The target was a Rieske 2Fe-2S domain-containing protein from Rhabdothermincola, or possibly one domain of it. The site was a patch of strands and loops that mixed hydrophobic and charged side chains, and the binder was a nanobody, numbered here sequentially along its chain. Every structure and outcome below came from computation, and nothing was measured.

Target sequence: MGWTPVARSETVEPGAVVEITLDGREVVLWRGRSGVICVMDARCPHQWSPLGAEGRVDGDELVCTAHFWRFDREGCGTKVTVLGRRDPKADIRVHPSRERDGVVEVLLGTAQLEGPPQAEGGVAR

Starting nanobody: DVQLQESGGGLVQAGGSLRLSCAASGSIDRLYEIGWWRQAPGKEREFVARIFAGGKTQLADSVKGRFTISIDSAENTLALQMNRLKPEDTAVYYCFAYDGNDYWGQGTQVTVSS

A model of the two together, with the target as the first chain:
Amino acid sequence: MGWTPVARSETVEPGAVVEITLDGREVVLWRGRSGVICVMDARCPHQWSPLGAEGRVDGDELVCTAHFWRFDREGCGTKVTVLGRRDPKADIRVHPSRERDGVVEVLLGTAQLEGPPQAEGGVAR
Amino acid sequence: DVQLQESGGGLVQAGGSLRLSCAASGSIDRLYEIGWWRQAPGKEREFVARIFAGGKTQLADSVKGRFTISIDSAENTLALQMNRLKPEDTAVYYCFAYDGNDYWGQGTQVTVSS
């Protein structure tokens, strides 16, 4: 178990969402205005939307544009009302990550990526 | 449940203006989306405008620059200001709201004469 180099830091510009596969897991690398790297599962927990294609960075949050769920750097999910109130939603898994010598590294050695939650049956959208 | 009541429709000459209102029975602050759709005779209902995510707006390409959508939070109402109206804007205009469930108003007729 250890830190695995996965990308050069320069490839993850502020506002970019870079999807890669790590040890059979799809993840996205992104950074917001803070400049801090974040590595998350590539699938939105709502309806398994692909964040590599559907994710957009806003401030220090990743927004799934399918239904506009937002995830902070700790993976806490929210959805924003028309007037700006934040409602809690399901969280997304965040993978420990760091930058060393211009390289993004991710800490591997944990559980297998689980399949999507079932999309039907009235989960908040 | 959210109940929606439209008003402000009517007959107007091309180039004129109308302002539609939609009164909501519950607080607008509990909604994730509120907006307007329209349906012309013989056509499917089509998107016009919405407000979402902290006040962001989206308008259909056909109405950009002519229509403005706004919320009056004190009155708990949604408004659609329609300027430079064209005959093709003739339709029943429906207020729409979303809080996890869809809600529709009964519609208000807008008729633009040439």
């Amino acid at each position: 178990m250890g830190w695995t180099p996965v990308a050069r830091s320069e490839t993850v510009e502020p506002g970019a969402v870079v999807e890669i596969t790590l040890d059979g897991r799809e993840v996205v690398l992104w950074r917001g205005r803070s400049g801090v790297i974040c590595v998350m599962d590539a699938r939105c927990p709502h309806q398994w939307s692909p964040l590599g294609a559907e994710g957009r960075v806003d401030g220090d949050e990743l927004v799934c544009t399918a239904h506009f769920w937002r995830f902070d750097r700790e993976g806490c999910g929210t959805k924003v009302t028309v007037l700006g109130r934040r409602d809690p939603k399901a969280d997304i898994r965040v993978h420990p990550s760091r930058e060393r010598d211009g390289v993004v590294e991710v800490l591997l050695g944990t559980a297998q990526l689980e399949g999507p939650p079932q999309a039907e049956g009235g989960v908040a959208r | 449940d959210v109940q929606l009541q439209e008003s402000g429709g009517g007959l107007v000459q091309a180039g004129g203006s109308l302002r539609l209102s939609c009164a909501a029975s519950g607080s607008i602050d509990r909604l994730y989306e509120i907006g307007w759709w329209r349906q012309a005779p013989g056509k499917e209902r089509e998107f016009v405008a919405r407000i979402f995510a902290g006040g962001k707006t989206q308008l259909a390409d056909s109405v950009k620059g002519r229509f403005t959508i706004s919320i009056d939070s004190a009155e708990n109402t949604l408004a659609l200001q329609m300027n430079r109206l064209k005959p093709e804007d003739t339709a029943v205009y429906y207020c729409f709201a979303y809080d996890g469930n869809d809600y529709w108003g009964q519609g208000t007729q807008v008729t633009v004469s040439s």

Each trial mutated the best design so far, called the reference, and was compared with it. The starting nanobody was the first reference.

## Trial 1: Y98W

The binder's Y98, in CDR3, packed against the target's R125 and hydrogen-bonded to its backbone. With tryptophan there, binding was predicted to be poorer. No reliable pose emerged, perhaps because the larger ring fitted badly, and the mutation was dropped.

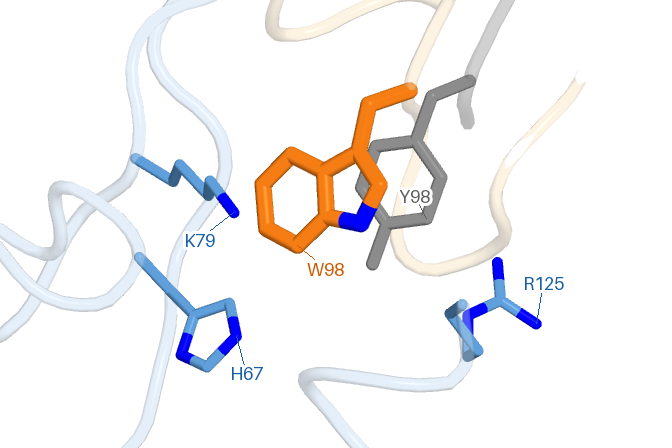
Y98W is shown near H67, K79 and R125, with the old side chain gray, the new one orange and target residues blue. These views use one predicted model apiece and draw its polar contacts as dashes; some don't hold up in repeat predictions, and the text doesn't count them.

## Trial 2: Y32F

In CDR1, Y32 lay against the target's K79, V80, T81 and D87 and hydrogen-bonded to D87 and K89. The predicted outcome for Y32F was a wash, so tyrosine stayed. Phenylalanine lost the hydrogen bonds but still rested on K79, T81 and D87, suggesting that the ring mattered more than its hydroxyl.

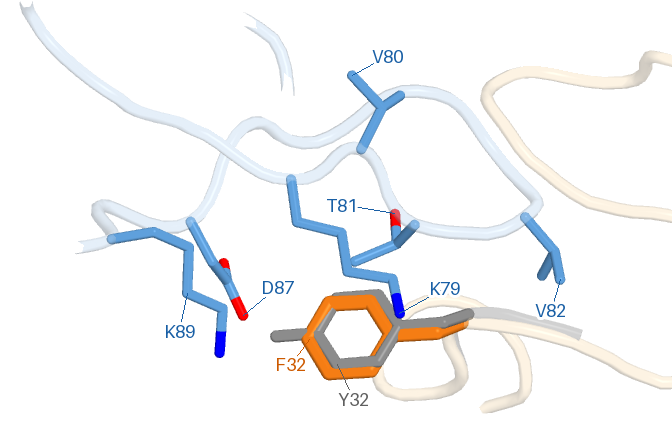
Y32F is shown with target residues K79, V80, T81, V82, D87 and K89.

## Trial 3: E33V and G55T

E33 in CDR1 only grazed the target's V82, while G55 in CDR2 bonded to V82 backbone to backbone. The pair was predicted to leave complex formation largely unaffected and was not kept. V33 met the target's F68, and T55 preserved the backbone bond. The binder's A53 gained packing on V80 and its K56 a salt bridge with D58, but Y98 let go of R125, so gains and losses may have cancelled.

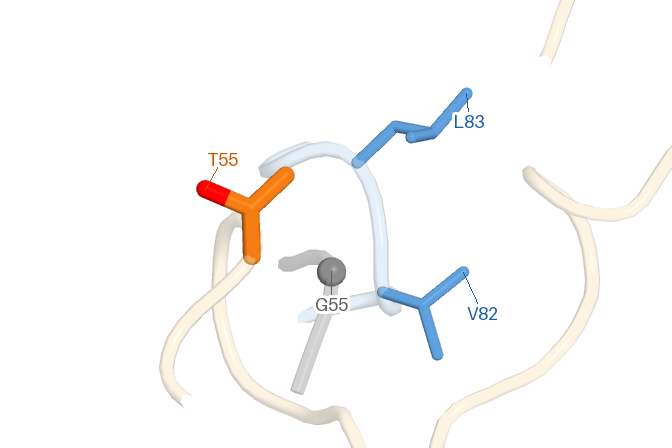
G55T is shown beside target residues V82 and L83.

## Trial 4: F52K and A53R

In CDR2, F52 packed against the target's F68, and A53 brushed V80, T81 and V82. Introducing both mutations was expected to weaken binding greatly, and they were discarded. The complex could not be modelled with confidence. Losing aromatic packing or adding positive charge near the target's R70 could have been responsible.

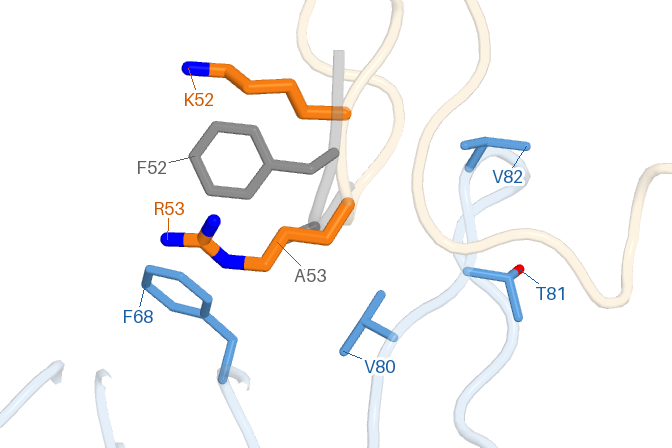
F52K and A53R are shown with target residues F68, V80, T81 and V82.

## Trial 5: D102L

D102 in CDR3 formed a salt bridge with the target's R125. With leucine in its place, predicted binding was comparable, and the reference stood. L102 found no stable partner, and Y98 also lost R125, suggesting that this design depended little on those contacts.

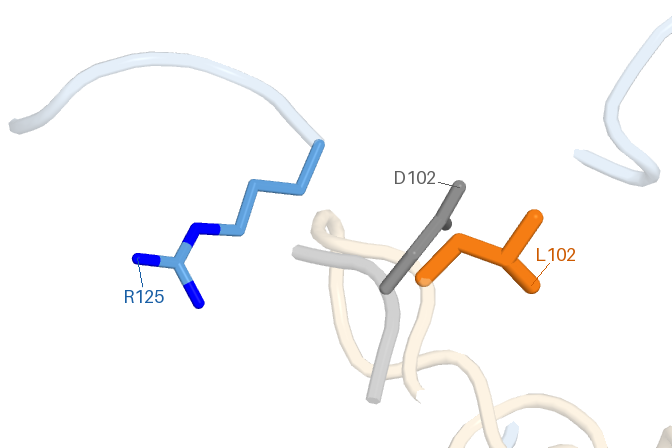
D102L is shown beside the target's R125.

## Trial 6: A53G

A53 made only glancing contact with the target's V80, T81 and V82. For A53G alone, the computed result was neither a gain nor a loss, so alanine remained. Glycine still skimmed V80 and T81, and the binder's K56 paired with D58. The methyl group had apparently contributed little.

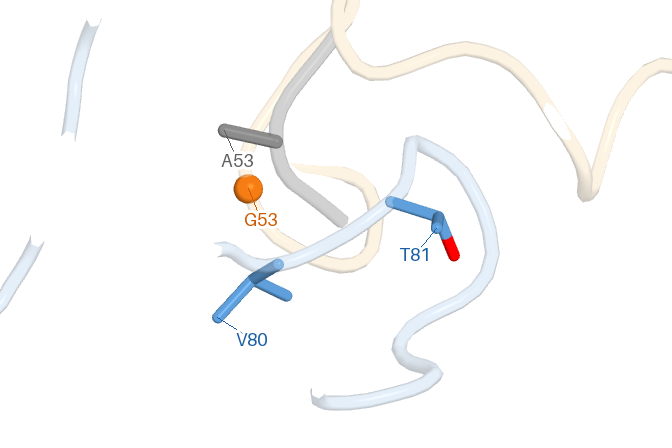
A53G is shown with target residues V80 and T81.

## Trial 7: L31V and Y32I

L31 in CDR1 shared a backbone hydrogen bond with the target's V82, and Y32 covered K79 through T81 and reached D87 and K89. Together, the mutations were predicted to disfavor complex formation strongly, and neither was retained. No dependable pose was found. Removing the ring or crowding the backbone with beta-branched residues might have explained this, but the effects could not be separated.

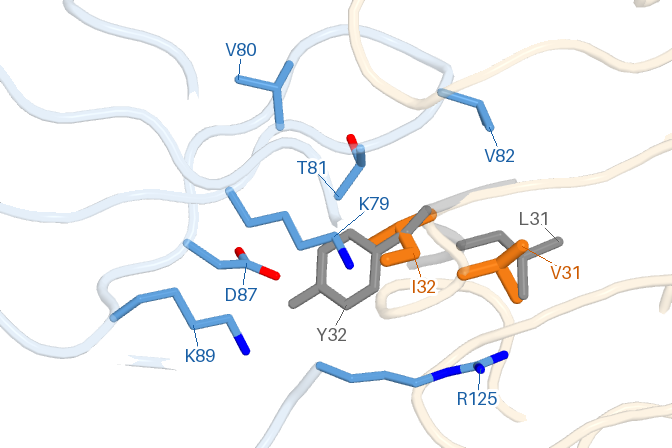
L31V and Y32I are laid onto the earlier design's pose, near target residues K79, V82 and D87.

## Trial 8: Y32K

Y32K replaced the ring that lay across the target's K79, V80, T81 and D87. Binding was expected to weaken sharply, and the mutation was set aside. No convincing pose resulted. Lysine lacked a flat packing face and may have been repelled by the target's K79 and K89.

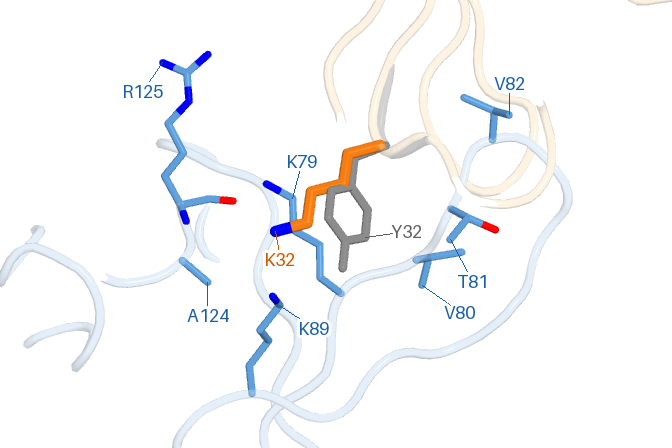
Y32K is laid onto the earlier design's pose, near target residues K79, T81 and K89.

## Trial 9: I28N

I28 in CDR1 packed against the target's V82. With asparagine substituted, predicted binding was far poorer, so isoleucine stayed. The variant had no reliable pose, plausibly because a polar amide could not replace a hydrophobic contact with valine.

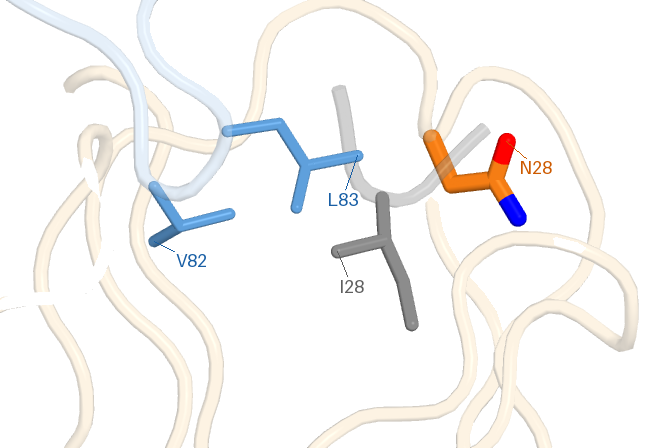
I28N is laid onto the earlier design's pose, beside target residues V82 and L83.

## Trial 10: D29H

D29 in CDR1 hydrogen-bonded with the target's T81 and R85, packed on L83 and formed a salt bridge with R85. The predicted outcome for D29H was a gain, and it became the reference. Histidine touched T81, L83 and R85 only lightly, so the contacts did not explain the improvement.

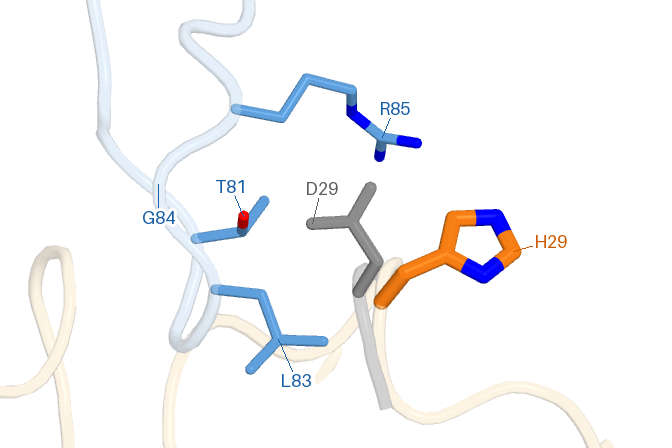
D29H is shown with target residues T81, L83, G84 and R85.

## Trial 11: Y32P

In this reference, Y32 rested on the target's K79, T81 and D87 and hydrogen-bonded to D87 and K89. Proline was predicted to work heavily against complex formation and was not kept. The pose became uncertain, probably because proline removed the aromatic surface and constrained the CDR1 backbone.

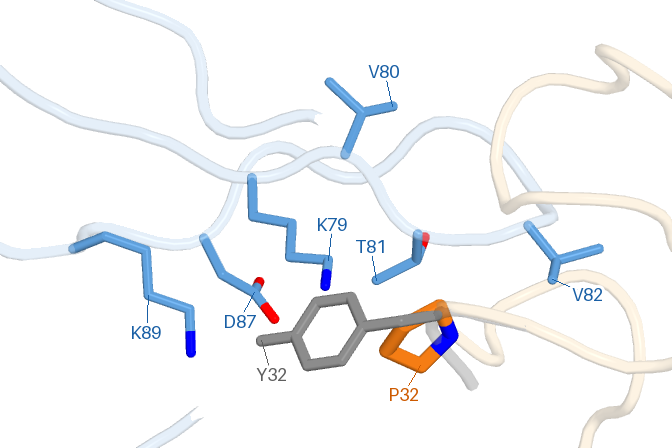
Y32P is laid onto the earlier design's pose, near target residues K79, T81, D87 and K89.

## Trial 12: F52G

F52G removed the CDR2 side chain that packed against the target's F68. Binding was expected to become much weaker, so phenylalanine was retained. No trustworthy pose remained. Lost ring packing was a likely cause, though glycine may also have loosened the loop.

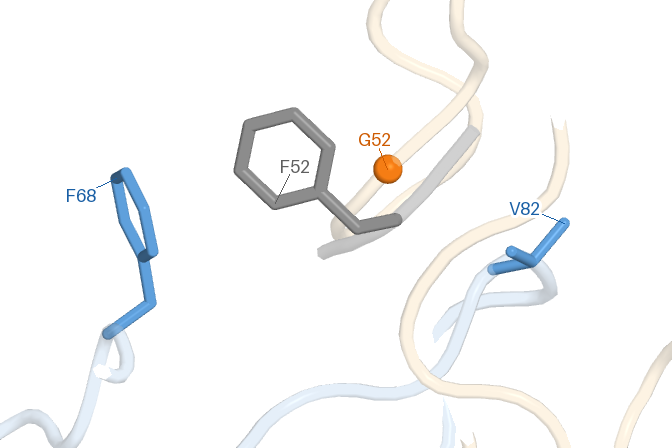
F52G is shown with target residues F68 and V82.

## Trial 13: A53E and Y98D

A53 sat at the edge of the target's V80, T81 and V82, while Y98 contacted R125. With both made acidic, binding was predicted to be better, and the pair joined D29H in the reference.

E53 packed on V80 and formed a salt bridge with the target's R70, while D98 formed one with K79. The binder's G54 gained a backbone bond to V82, which I34 no longer touched, and K56 paired with D58 despite nearing the like-charged R70. Complementing the target's positive charges may have helped, but neither mutation could be credited alone.

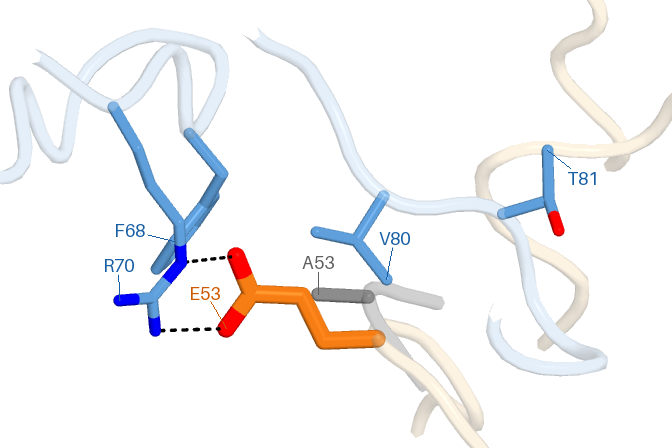
A53E is shown with target residues F68, R70, V80 and T81.

## Trial 14: Y32W

Y32 again lay across the target's K79, V80, T81 and D87, bonding to D87 and K89. The computed outcome for Y32W was a loss, and tyrosine stayed. Tryptophan packed on K79, T81, K89 and R125, and the binder's I34 regained V82, but the V80 and D87 contacts and the hydrogen bonds disappeared. Since phenylalanine had been tolerated without those bonds, bulk was the likelier problem.

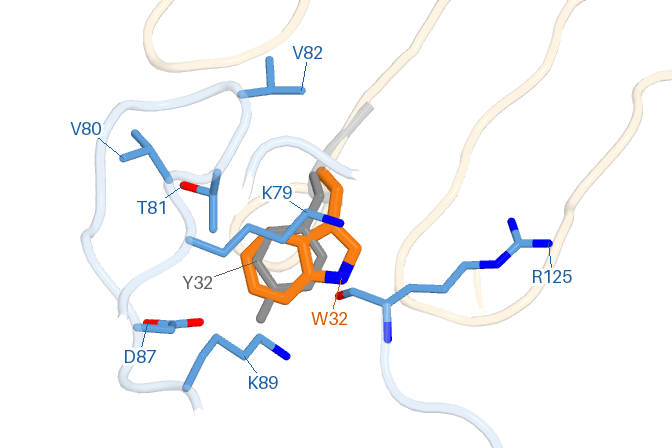
Y32W is shown with target residues K79, T81, D87, K89 and R125.

## Trial 15: Y32R

Y32R exchanged the same tyrosine, with its packing from K79 to T81 and bonds to D87 and K89 on the target, for a long, positive side chain. It was predicted to hinder complex formation severely and was discarded. No credible pose emerged. As with lysine, losing the ring and adding charge among basic neighbors were plausible causes.

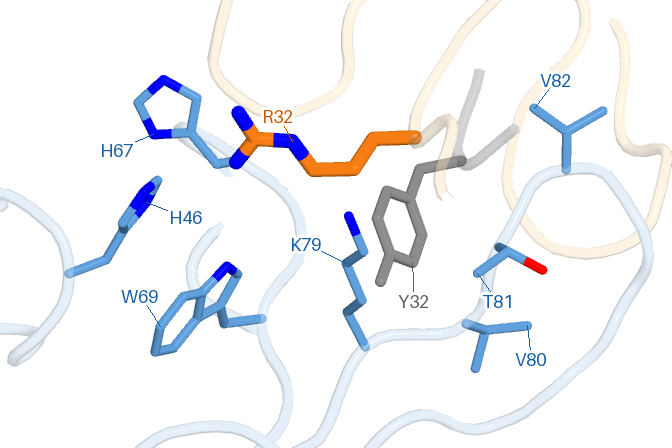
Y32R is shown with target residues including H67, W69, K79 and T81.

## Trial 16: E53Y

E53 formed a salt bridge with the target's R70 and packed on V80. Introducing tyrosine was expected to improve binding, and the mutation was carried forward.

Y53 kept the V80 contact without the salt bridge. Elsewhere, the binder's R50 gained packing on F68 and F96 on R125, while H29 traded a backbone bond with R85 for one with L83. The Y32 bond to K89 and the K56 bridge to D58 were lost. Negative charge at position 53 thus seemed dispensable, and the ring may have settled the interface more snugly.

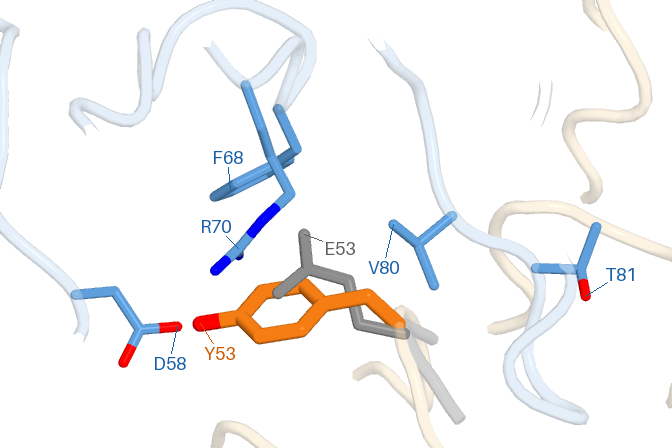
E53Y is shown with target residues D58, F68, R70, V80 and T81.

## The final design

The best design carried D29H, A53Y (by way of glutamate) and Y98D. It was predicted to bind far better than the starting nanobody, with a confidently modelled interface.

Final nanobody: DVQLQESGGGLVQAGGSLRLSCAASGSIHRLYEIGWWRQAPGKEREFVARIFYGGKTQLADSVKGRFTISIDSAENTLALQMNRLKPEDTAVYYCFADDGNDYWGQGTQVTVSS

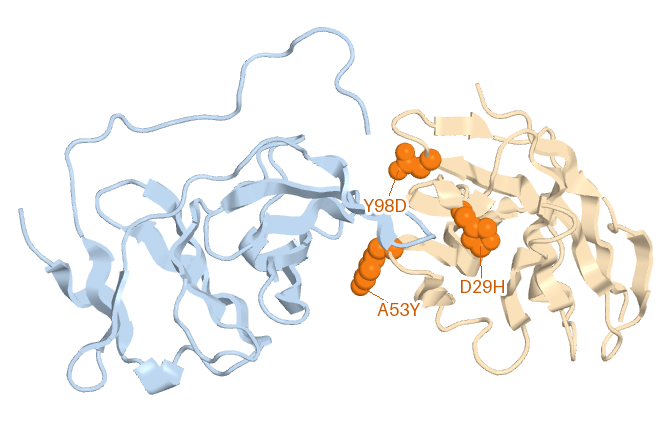
The final complex is shown with the target pale blue, the binder pale orange and side chains that differ from the start as orange spheres.

## What the target wanted

The predictions favored a binder anchored on the target's K79 to L83 stretch, with backbone hydrogen bonds from binder positions 29, 31, 54 and 55. Around these, they favored a tyrosine or phenylalanine ring at 32, phenylalanine at 52 against the target's F68, and tyrosine at 53 against V80. Hydrophobic isoleucine was preferred to asparagine at 28, and histidine to aspartate at 29. In CDR3, D98 paired with the target's K79 and R125 in the final model, though its benefit was never isolated.

The changes to avoid, by these predictions, were positive charge or proline at 32, tryptophan at 32 or 98, glycine at 52, and the pairs F52K with A53R and L31V with Y32I. Well-fitted packing appeared to matter more than any single salt bridge, since those at 29, 53 and 102 were each removed without a predicted loss.